# Successive edits to a minibinder for a rubredoxin-like domain-containing protein

The target was a rubredoxin-like domain-containing protein from a Clostridiales bacterium.

Target sequence: MDQSAFFDLTYGMFLLGSSANGKPTGCIVNTVTQIGKEPPLLSVSVNKESFTGEAVKSSGLAVVNILSQSAPISLIQTFGFQSGRDTDKFLGIDWIPTADDLPVLEDGICGWLECRVKQAVEFPAQTLFILEVFDAVRLGEHVTPMTYSYYQMVMKGGVPKAAPGHRLPEEDGGPPAGPRYVCSLCNYEYDGSDGPFEFLPPDWKCPRCAAPKSKFMIRV

Starting binder: MNYEEKYEKMRKETRELFEEYRQAKKEGKSEEEVKEALDKYLEAHKERIENRKEWIEEIEKEYDNQ

The two are predicted to dock like this:
């Protein structure tokens, strides 16, 4: 079997959110697909090790934040693909609760879809949720949704890879270490690909917009 | 007021409008009342994002003039 054939599957990028014990939880997923119009139904595959997946199952509620191309890479790194352990992930994130106490992002999204769990189908490593959308908000018509390909090729500067749902969580990286540096012009977050930010040459430029190093701001 | 101060003021105002929308839904107000509250939030959010784009463009001009 040629595993590289999976690299050409196309995906969006989303923050799947829920609430557990009055606290927000979320993880990055790329497996959201609309599977019905009336009623409006989605599917999403979530790794069983995900704390957010457990919260979705136990509460019966989820919100799908549709990421835009303006979302910083630090958001994706903070939440991680299907990582479930750290309820402090919303610290330092601009988010607001909906009327059903579901976490939506203030920026970096096209909008959100609030859902009830209609069915959960169990597999050895994933749970497939069938979600019925009961509310939907679109923030703007000119906001470009983020694709997994855009994340890989533009934000990380890499080649397309299989979706993280097909990889061990640690292969997409562990938690970031040290301070984060964000381009003030285009919101690109330095991913460490050229080494520690402090050691970048003075003529280093943002790989997304060519801004000088001096335009990067520290984000804690 | 500079761009940063204006942005933070607009962010605070949009959060207040979101809270009005959130409360309208919680109180079970009519669909028309909820939509009106949501539309006020959406318009304020759009204005804030447009102001942020102008701010980024100003930073870009300063960079190009170095």
């Amino acid at each position: 079997m040629d595993q590289s054939a999976f690299f050409d599957l196309t995906y969006g990028m989303f923050l799947l959110g829920s609430s557990a014990n009055g606290k927000p939880t979320g993880c990055i997923v790329n497996t959201v697909t609309q599977i019905g119009k009336e009623p409006p139904l989605l599917s999403v595959s979530v790794n069983k090790e995900s704390f957010t997946g457990e919260a979705v199952k136990s509460s019966g509620l989820a919100v799908v934040n549709i990421l835009s191309q303006s979302a910083p890479i630090s958001l994706i790194q903070t939440f991680g693909f299907q990582s479930g352990r750290d309820t402090d992930k919303f610290l330092g994130i601009d988010w607001i609760p909906t009327a059903d106490d579901l976490p939506v992002l203030e920026d970096g999204i096209c909008g959100w879809l609030e859902c009830r769990v209609k069915q959960a189908v169990e597999f050895p490593a994933q749970t497939l949720f069938i979600l019925e959308v009961f509310d939907a908000v679109r923030l703007g018509e000119h906001v470009t949704p983020m694709t997994y390909s855009y994340y890989q090729m533009v934000m990380k500067g890499g080649v397309p890879k299989a979706a993280p749902g097909h990889r061990l969580p640690e292969e997409d990286g562990g938690p970031p270490a040290g301070p984060r540096y964000v381009c003030s012009l285009c919101n690109y977050e330095y991913d460490g690909s050229d080494g520690p930010f402090e050691f970048l040459p003075p003529d280093w430029k943002c790989p997304r917009c060519a801004a000088p190093k001096s335009k990067f701001m520290i984000r804690v | 007021m500079n761009y940063e101060e204006k942005y933070e003021k607009m962010r605070k105002e949009t959060r207040e409008l979101f809270e009005e929308y959130r409360q309208a839904k919680k109180e079970g107000k009519s669909e028309e009342e909820v939509k009106e509250a949501l539309d006020k939030y959406l318009e304020a959010h759009k204005e804030r994002i447009e102001n942020r784009k102008e701010w980024i463009e100003e930073i870009e001009k300063e960079y190009d003039n170095q």

All structures and binding outcomes described here were computed, and none was measured in an assay.

## R15Q and F18R

Together, the binder edits R15Q and F18R pushed predicted binding sharply downward from the reference, meaning the best design so far, here the starting binder. On the binder's first helix, R15 had hydrogen-bonded to the backbone of target W95 and formed a salt bridge with target E106, while F18 had rested against target I96 and W112. The edited binder could not be placed on the target reliably. Glutamine lacks the charge for a salt bridge, and arginine is a poor match for a hydrophobic patch, so either edit could have been responsible.

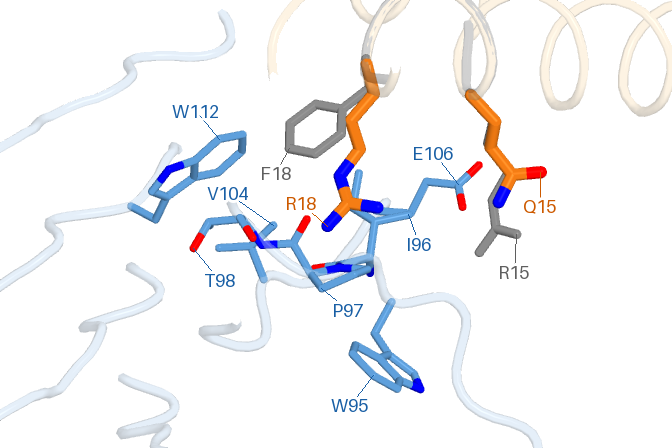
F18R and R15Q laid onto the earlier pose near target W95, I96, E106 and W112, with old side chains in gray, new ones in orange and target residues in blue. Here and below, any dashes link polar atoms that lie close in one sampled model; some don't hold up in repeat predictions, and the text doesn't count them.

## F18A and R48Q

Adding F18A and R48Q was expected to make binding much weaker. Alanine removed the ring that had lain on target I96 and W112, and glutamine removed the charge with which R48, on the second helix, had paired with target D107. No dependable pose emerged, and this design alone could not apportion the loss between the edits.

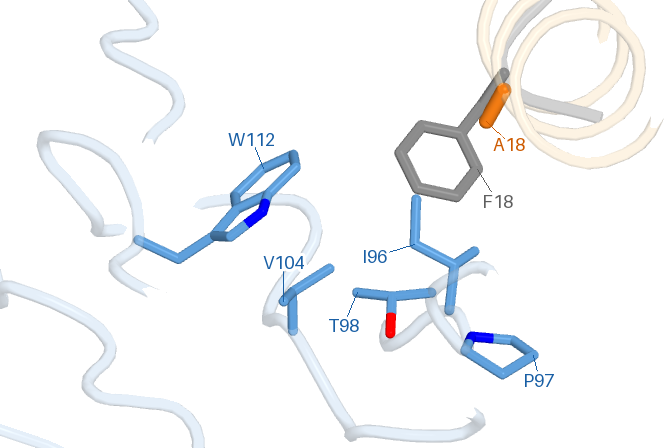
F18A superimposed on the earlier pose, beside target I96, P97, T98 and W112.

## Y21R and R52K

The design with Y21R and R52K was predicted to bind better and became the reference. On the first helix, the hydrogen bond from Y21 to target D135 gave way to a salt bridge from R21. On the second, K52 preserved the salt bridge that R52 had made with target D107, and also lay against target L185 and hydrogen-bonded to its backbone. Binder F18 gained contact with target P97. Charge pairing with D135 and the added hold on L185 were both plausible sources of the gain, but neither edit was tested alone.

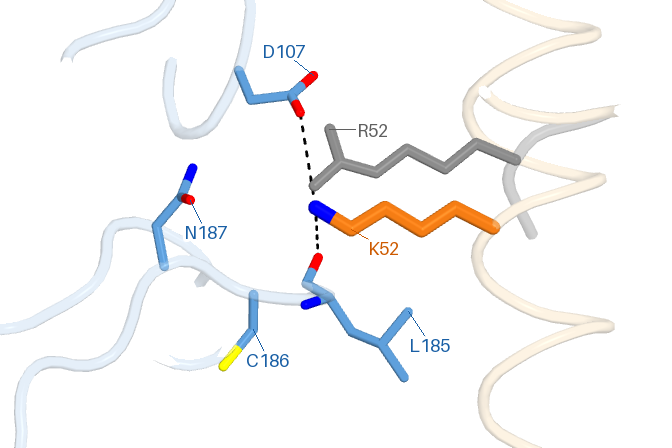
R52K beside target D107, L185, C186 and N187.

## R11E and L38A

Carrying R11E and L38A, the binder was severely impaired in predicted binding. R11, on the first helix, had formed salt bridges with target D94 and E106, and L38, on the second, had leaned on target V137. The new design had no trustworthy pose. A glutamate facing acidic residues would probably be repelled, and alanine may have been too short to reach V137.

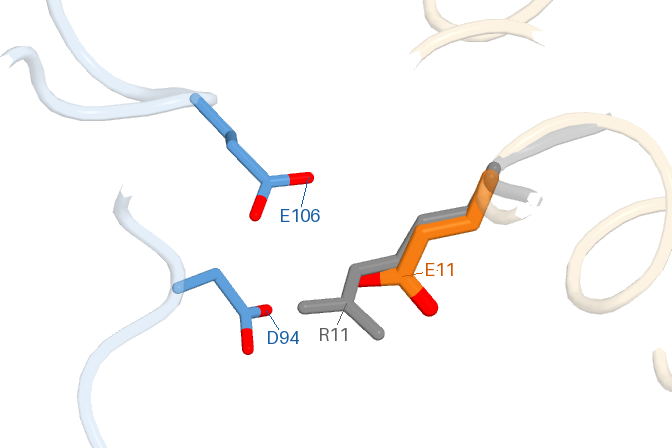
R11E laid onto the earlier pose, facing target D94 and E106.

## R11F and F18L

For R11F with F18L, computed binding was far down. F11 lay against target D94 and E106 but could not form arginine's salt bridges. L18 still met target I96 and W112, though no longer P97 and T98. The binder moved, bringing its Y41 onto target L139 and drawing its K25 off target A99. The result suggested that covering the acidic pair was no substitute for complementing its charge, although the leucine may have contributed.

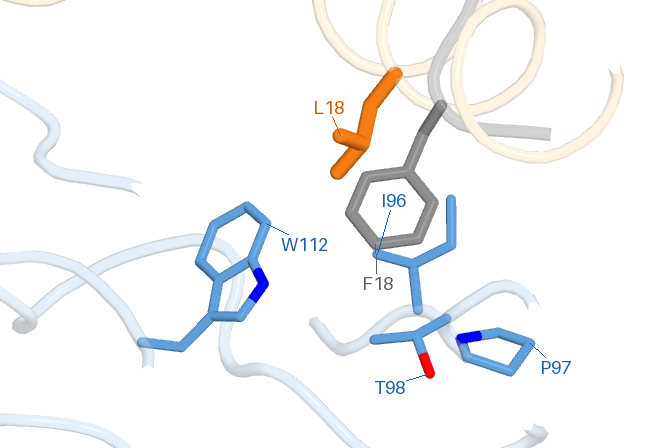
F18L among target I96, P97, T98 and W112.

## I59F and E60D

The edits I59F and E60D left predicted binding essentially where it was, and were not kept. Late in the second helix, I59 had contacted target L185, whereas F59 settled against target R208 and C209. E60 had only grazed target C209 and A210, and the shorter D60 made no lasting contact. One packing contact appeared to have been traded for another of similar worth.

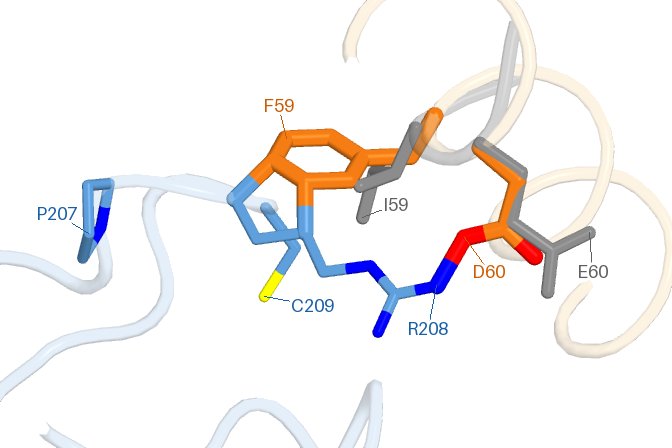
I59F and E60D near target P207, R208 and C209, with the old binder laid onto the new pose.

## R22K and R48A

Introducing R22K and R48A was expected to weaken binding greatly. K22, on the first helix, retained the salt bridge to target D101 and the packing on T98 and A99, but lacked arginine's hydrogen bonds to the backbone of target P97 and T98. A48 gave up the salt bridge to target D107 and a hydrogen bond to the E106 backbone. As the pose changed, binder Y7 lost its hydrogen bond to target D107, binder R15 its bond to the target W95 backbone, and binder F18 its contact with target P97. Arginine can donate hydrogen bonds in several directions while pairing with an acid, which may have mattered at either position.

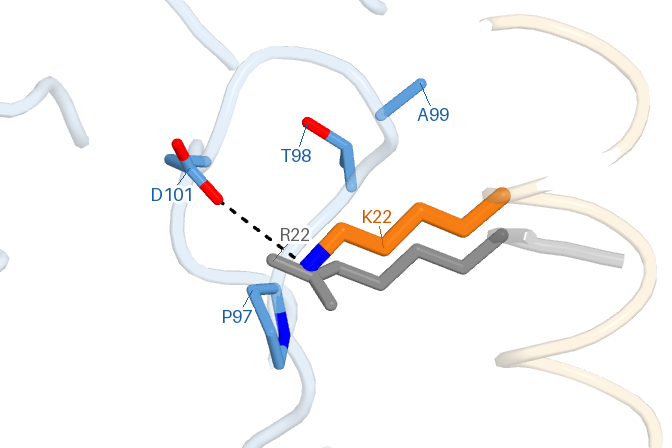
R22K beside target P97, T98, A99 and D101.

## L42F and I56V

Against the reference, the design with L42F and I56V was predicted to be far worse. Both positions lay on the second helix, where L42 had contacted target L139 and I56 target C209. The variant's placement was too uncertain to interpret. The rigid ring may have crowded L139, or the smaller valine may have loosened the fit, but the contacts did not settle the cause.

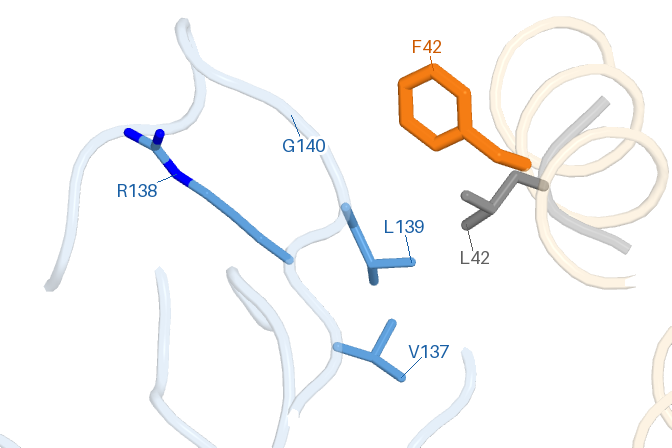
L42F near target V137, R138, L139 and G140.

## R11Y and R15N

With R11Y and R15N, the binder was heavily impaired in modelled binding. Y11 hydrogen-bonded to target D94 and E106, and N15 to E106, but the arginines' salt bridges were gone, as was the bond to the target W95 backbone. In the altered pose, binder H45 gained a hydrogen bond to the target E106 backbone, while binder Y7, F18 and K25 lost contacts with target D107, T98 and A99, respectively. Neutral hydrogen bonding apparently could not replace positive charge on this acidic surface.

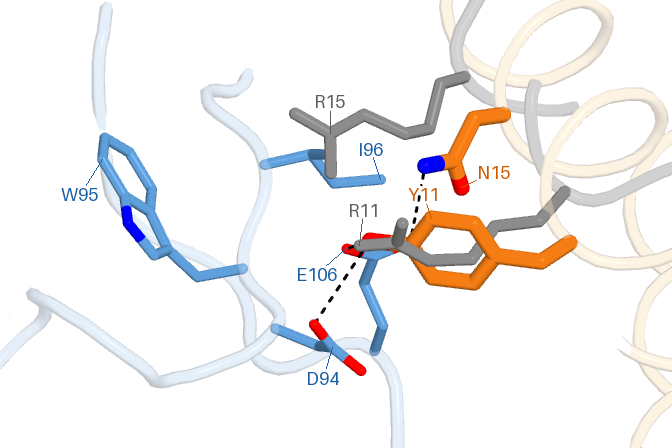
R11Y and R15N beside target D94, W95, I96 and E106.

## K25S and R48K

The prediction for K25S with R48K was a steep fall in binding. K25, on the first helix, had lain across target A99 and formed salt bridges with E114 and D135, whereas serine only brushed A99. K48 stayed positive yet lost the salt bridge to target D107 and the bond to the E106 backbone. Hydrogen bonds from binder Y7 to target D107 and from binder R22 to the target P97 backbone also disappeared. Position 48 thus seemed to need arginine's reach and shape as well as its charge, though the serine could have accounted for much of the fall.

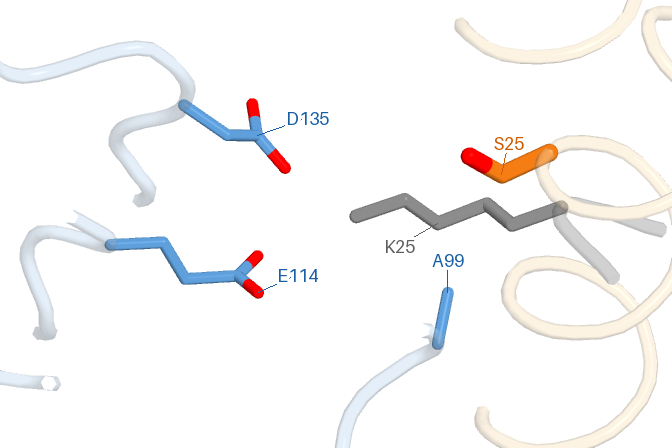
K25S near target A99, E114 and D135.

## R11L and K26Y

In combination, R11L and K26Y drove predicted binding far downward. L11 made only glancing contact with target D94 and E106, and Y26, on the first helix, did not maintain lysine's contact with target A99. Binder Y7 gained a hydrogen bond to target D94, but binder F18 and R22 both lost hold of target P97. As with the other replacements of R11, the loss of positive charge offered a likely explanation, though not an isolated one.

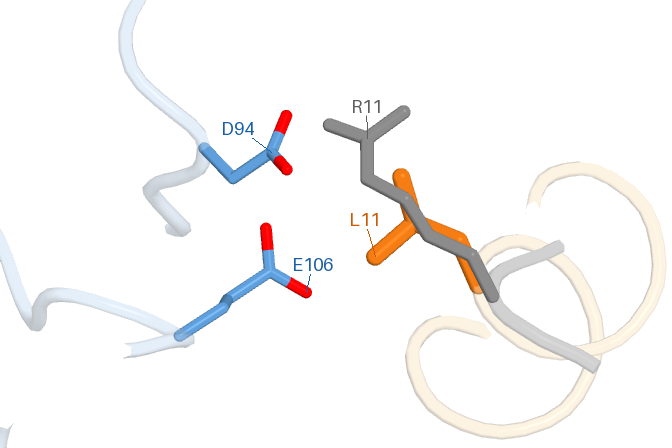
R11L facing target D94 and E106.

## F18A and E27Q

Adding F18A and E27Q was expected to make binding tighter, and this design became the reference. Where F18 had touched target I96, P97, T98 and W112, A18 touched only I96. Binder Y41 gained contact with I96, and binder R22 lost its hydrogen bond to the target P97 backbone. Position 27, on the first helix, had no persistent target contact before or after.

The contacts did not readily explain the gain. Alanine favors helices and may have made room for Y41, while E27Q removed a negative charge from a binder facing an acidic surface. The ring at position 18 was evidently dispensable here, which pointed toward R48Q as the cause of the earlier loss with F18A, although the two backgrounds differed.

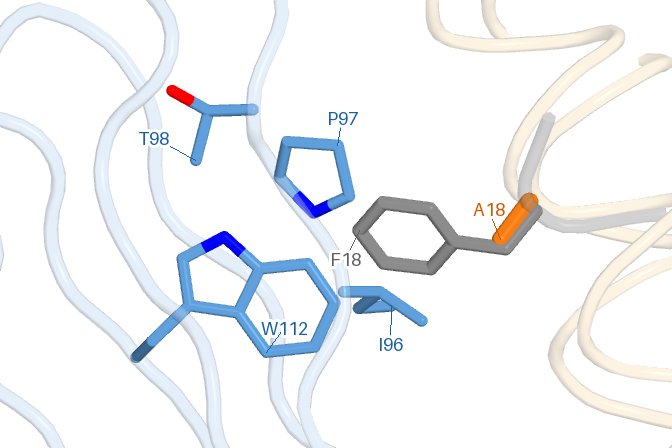
F18A beside target I96, P97, T98 and W112.

## I59L and D64G

The design with I59L and D64G was predicted to be much worse than the reference. L59 lost isoleucine's contact with target L185, and position 64 made no stable contact as either residue. The binder repositioned, losing the packing of its R11 on target D94 and the hydrogen bond from its R48 to the target E106 backbone. Since F59 had left L185 without evident cost, the failure to find another partner may have mattered more. Glycine could also have frayed the end of the second helix.

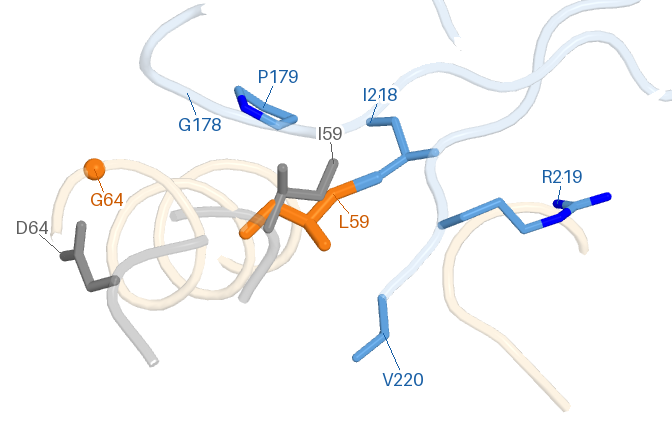
I59L and D64G with target G178, P179, I218, R219 and V220, the old binder laid onto the new pose.

## E20V and R48L

Carrying E20V and R48L, the binder was greatly impaired in predicted binding and had no reliable pose. E20, on the first helix, had not engaged the target, whereas R48 had bonded to target D107 and the E106 backbone, which a leucine side chain cannot do. That made R48L the likelier cause, though valine's low helix propensity may have added to it.

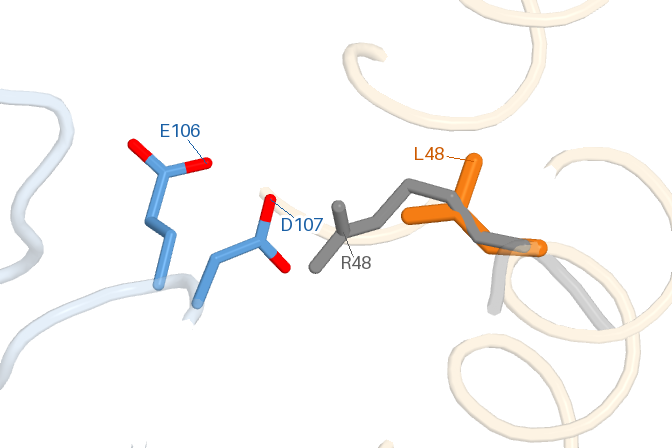
R48L superimposed on the earlier pose, next to target E106 and D107.

## Y41F and E54L

For Y41F with E54L, computed binding was about level, so the reference stood. On the second helix, F41 kept tyrosine's packing on target I96 and W112 and added L139 as the pose shifted. Neither E54 nor L54 held a target contact. The ring, rather than the hydroxyl, appeared to be the useful part of residue 41.

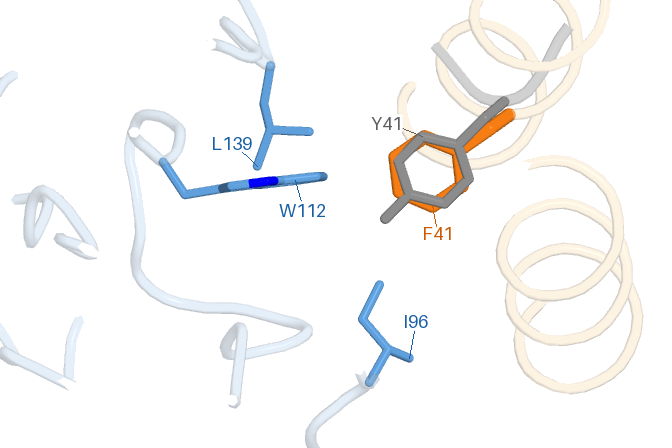
Y41F among target I96, W112 and L139.

## The resulting design and the preferences of the target

The best design carried Y21R, R52K, F18A and E27Q. It was predicted to bind better than the starting binder, with a confidently modelled interface.

Final binder: MNYEEKYEKMRKETRELAEERRQAKKQGKSEEEVKEALDKYLEAHKERIENKKEWIEEIEKEYDNQ

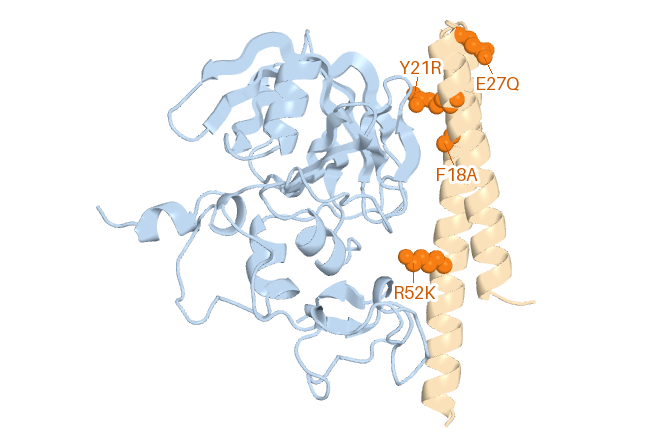
The whole final complex, with the target in pale blue, the binder in pale orange and side chains differing from the start as orange spheres.

The predictions favored long, positive side chains along the target's acidic surface. Binder R11 and R15 engaged target D94 and E106, binder R48 and K52 met target D107, and binder R21, R22 and K25 served target D101, E114 and D135. Arginine appeared especially suitable at positions 15, 22 and 48, where it also bonded to the target backbone. Every design that replaced R11 or R48 fared far worse, although each included a second edit.

The remaining contacts favored hydrophobic side chains of fitting size. Alanine sufficed at binder position 18, with an aromatic ring at 41 covering target I96 and W112. Binder L38 and L42 rested on target V137 and L139, and binder I56 and I59 on target L185, with phenylalanine also tolerated at 59. The predictions argued chiefly against neutralizing, reversing or shortening the basic side chains at 11, 15, 22, 25 and 48, and more tentatively against resizing the residues at 38, 42 and 56 or combining leucine at 59 with glycine at 64.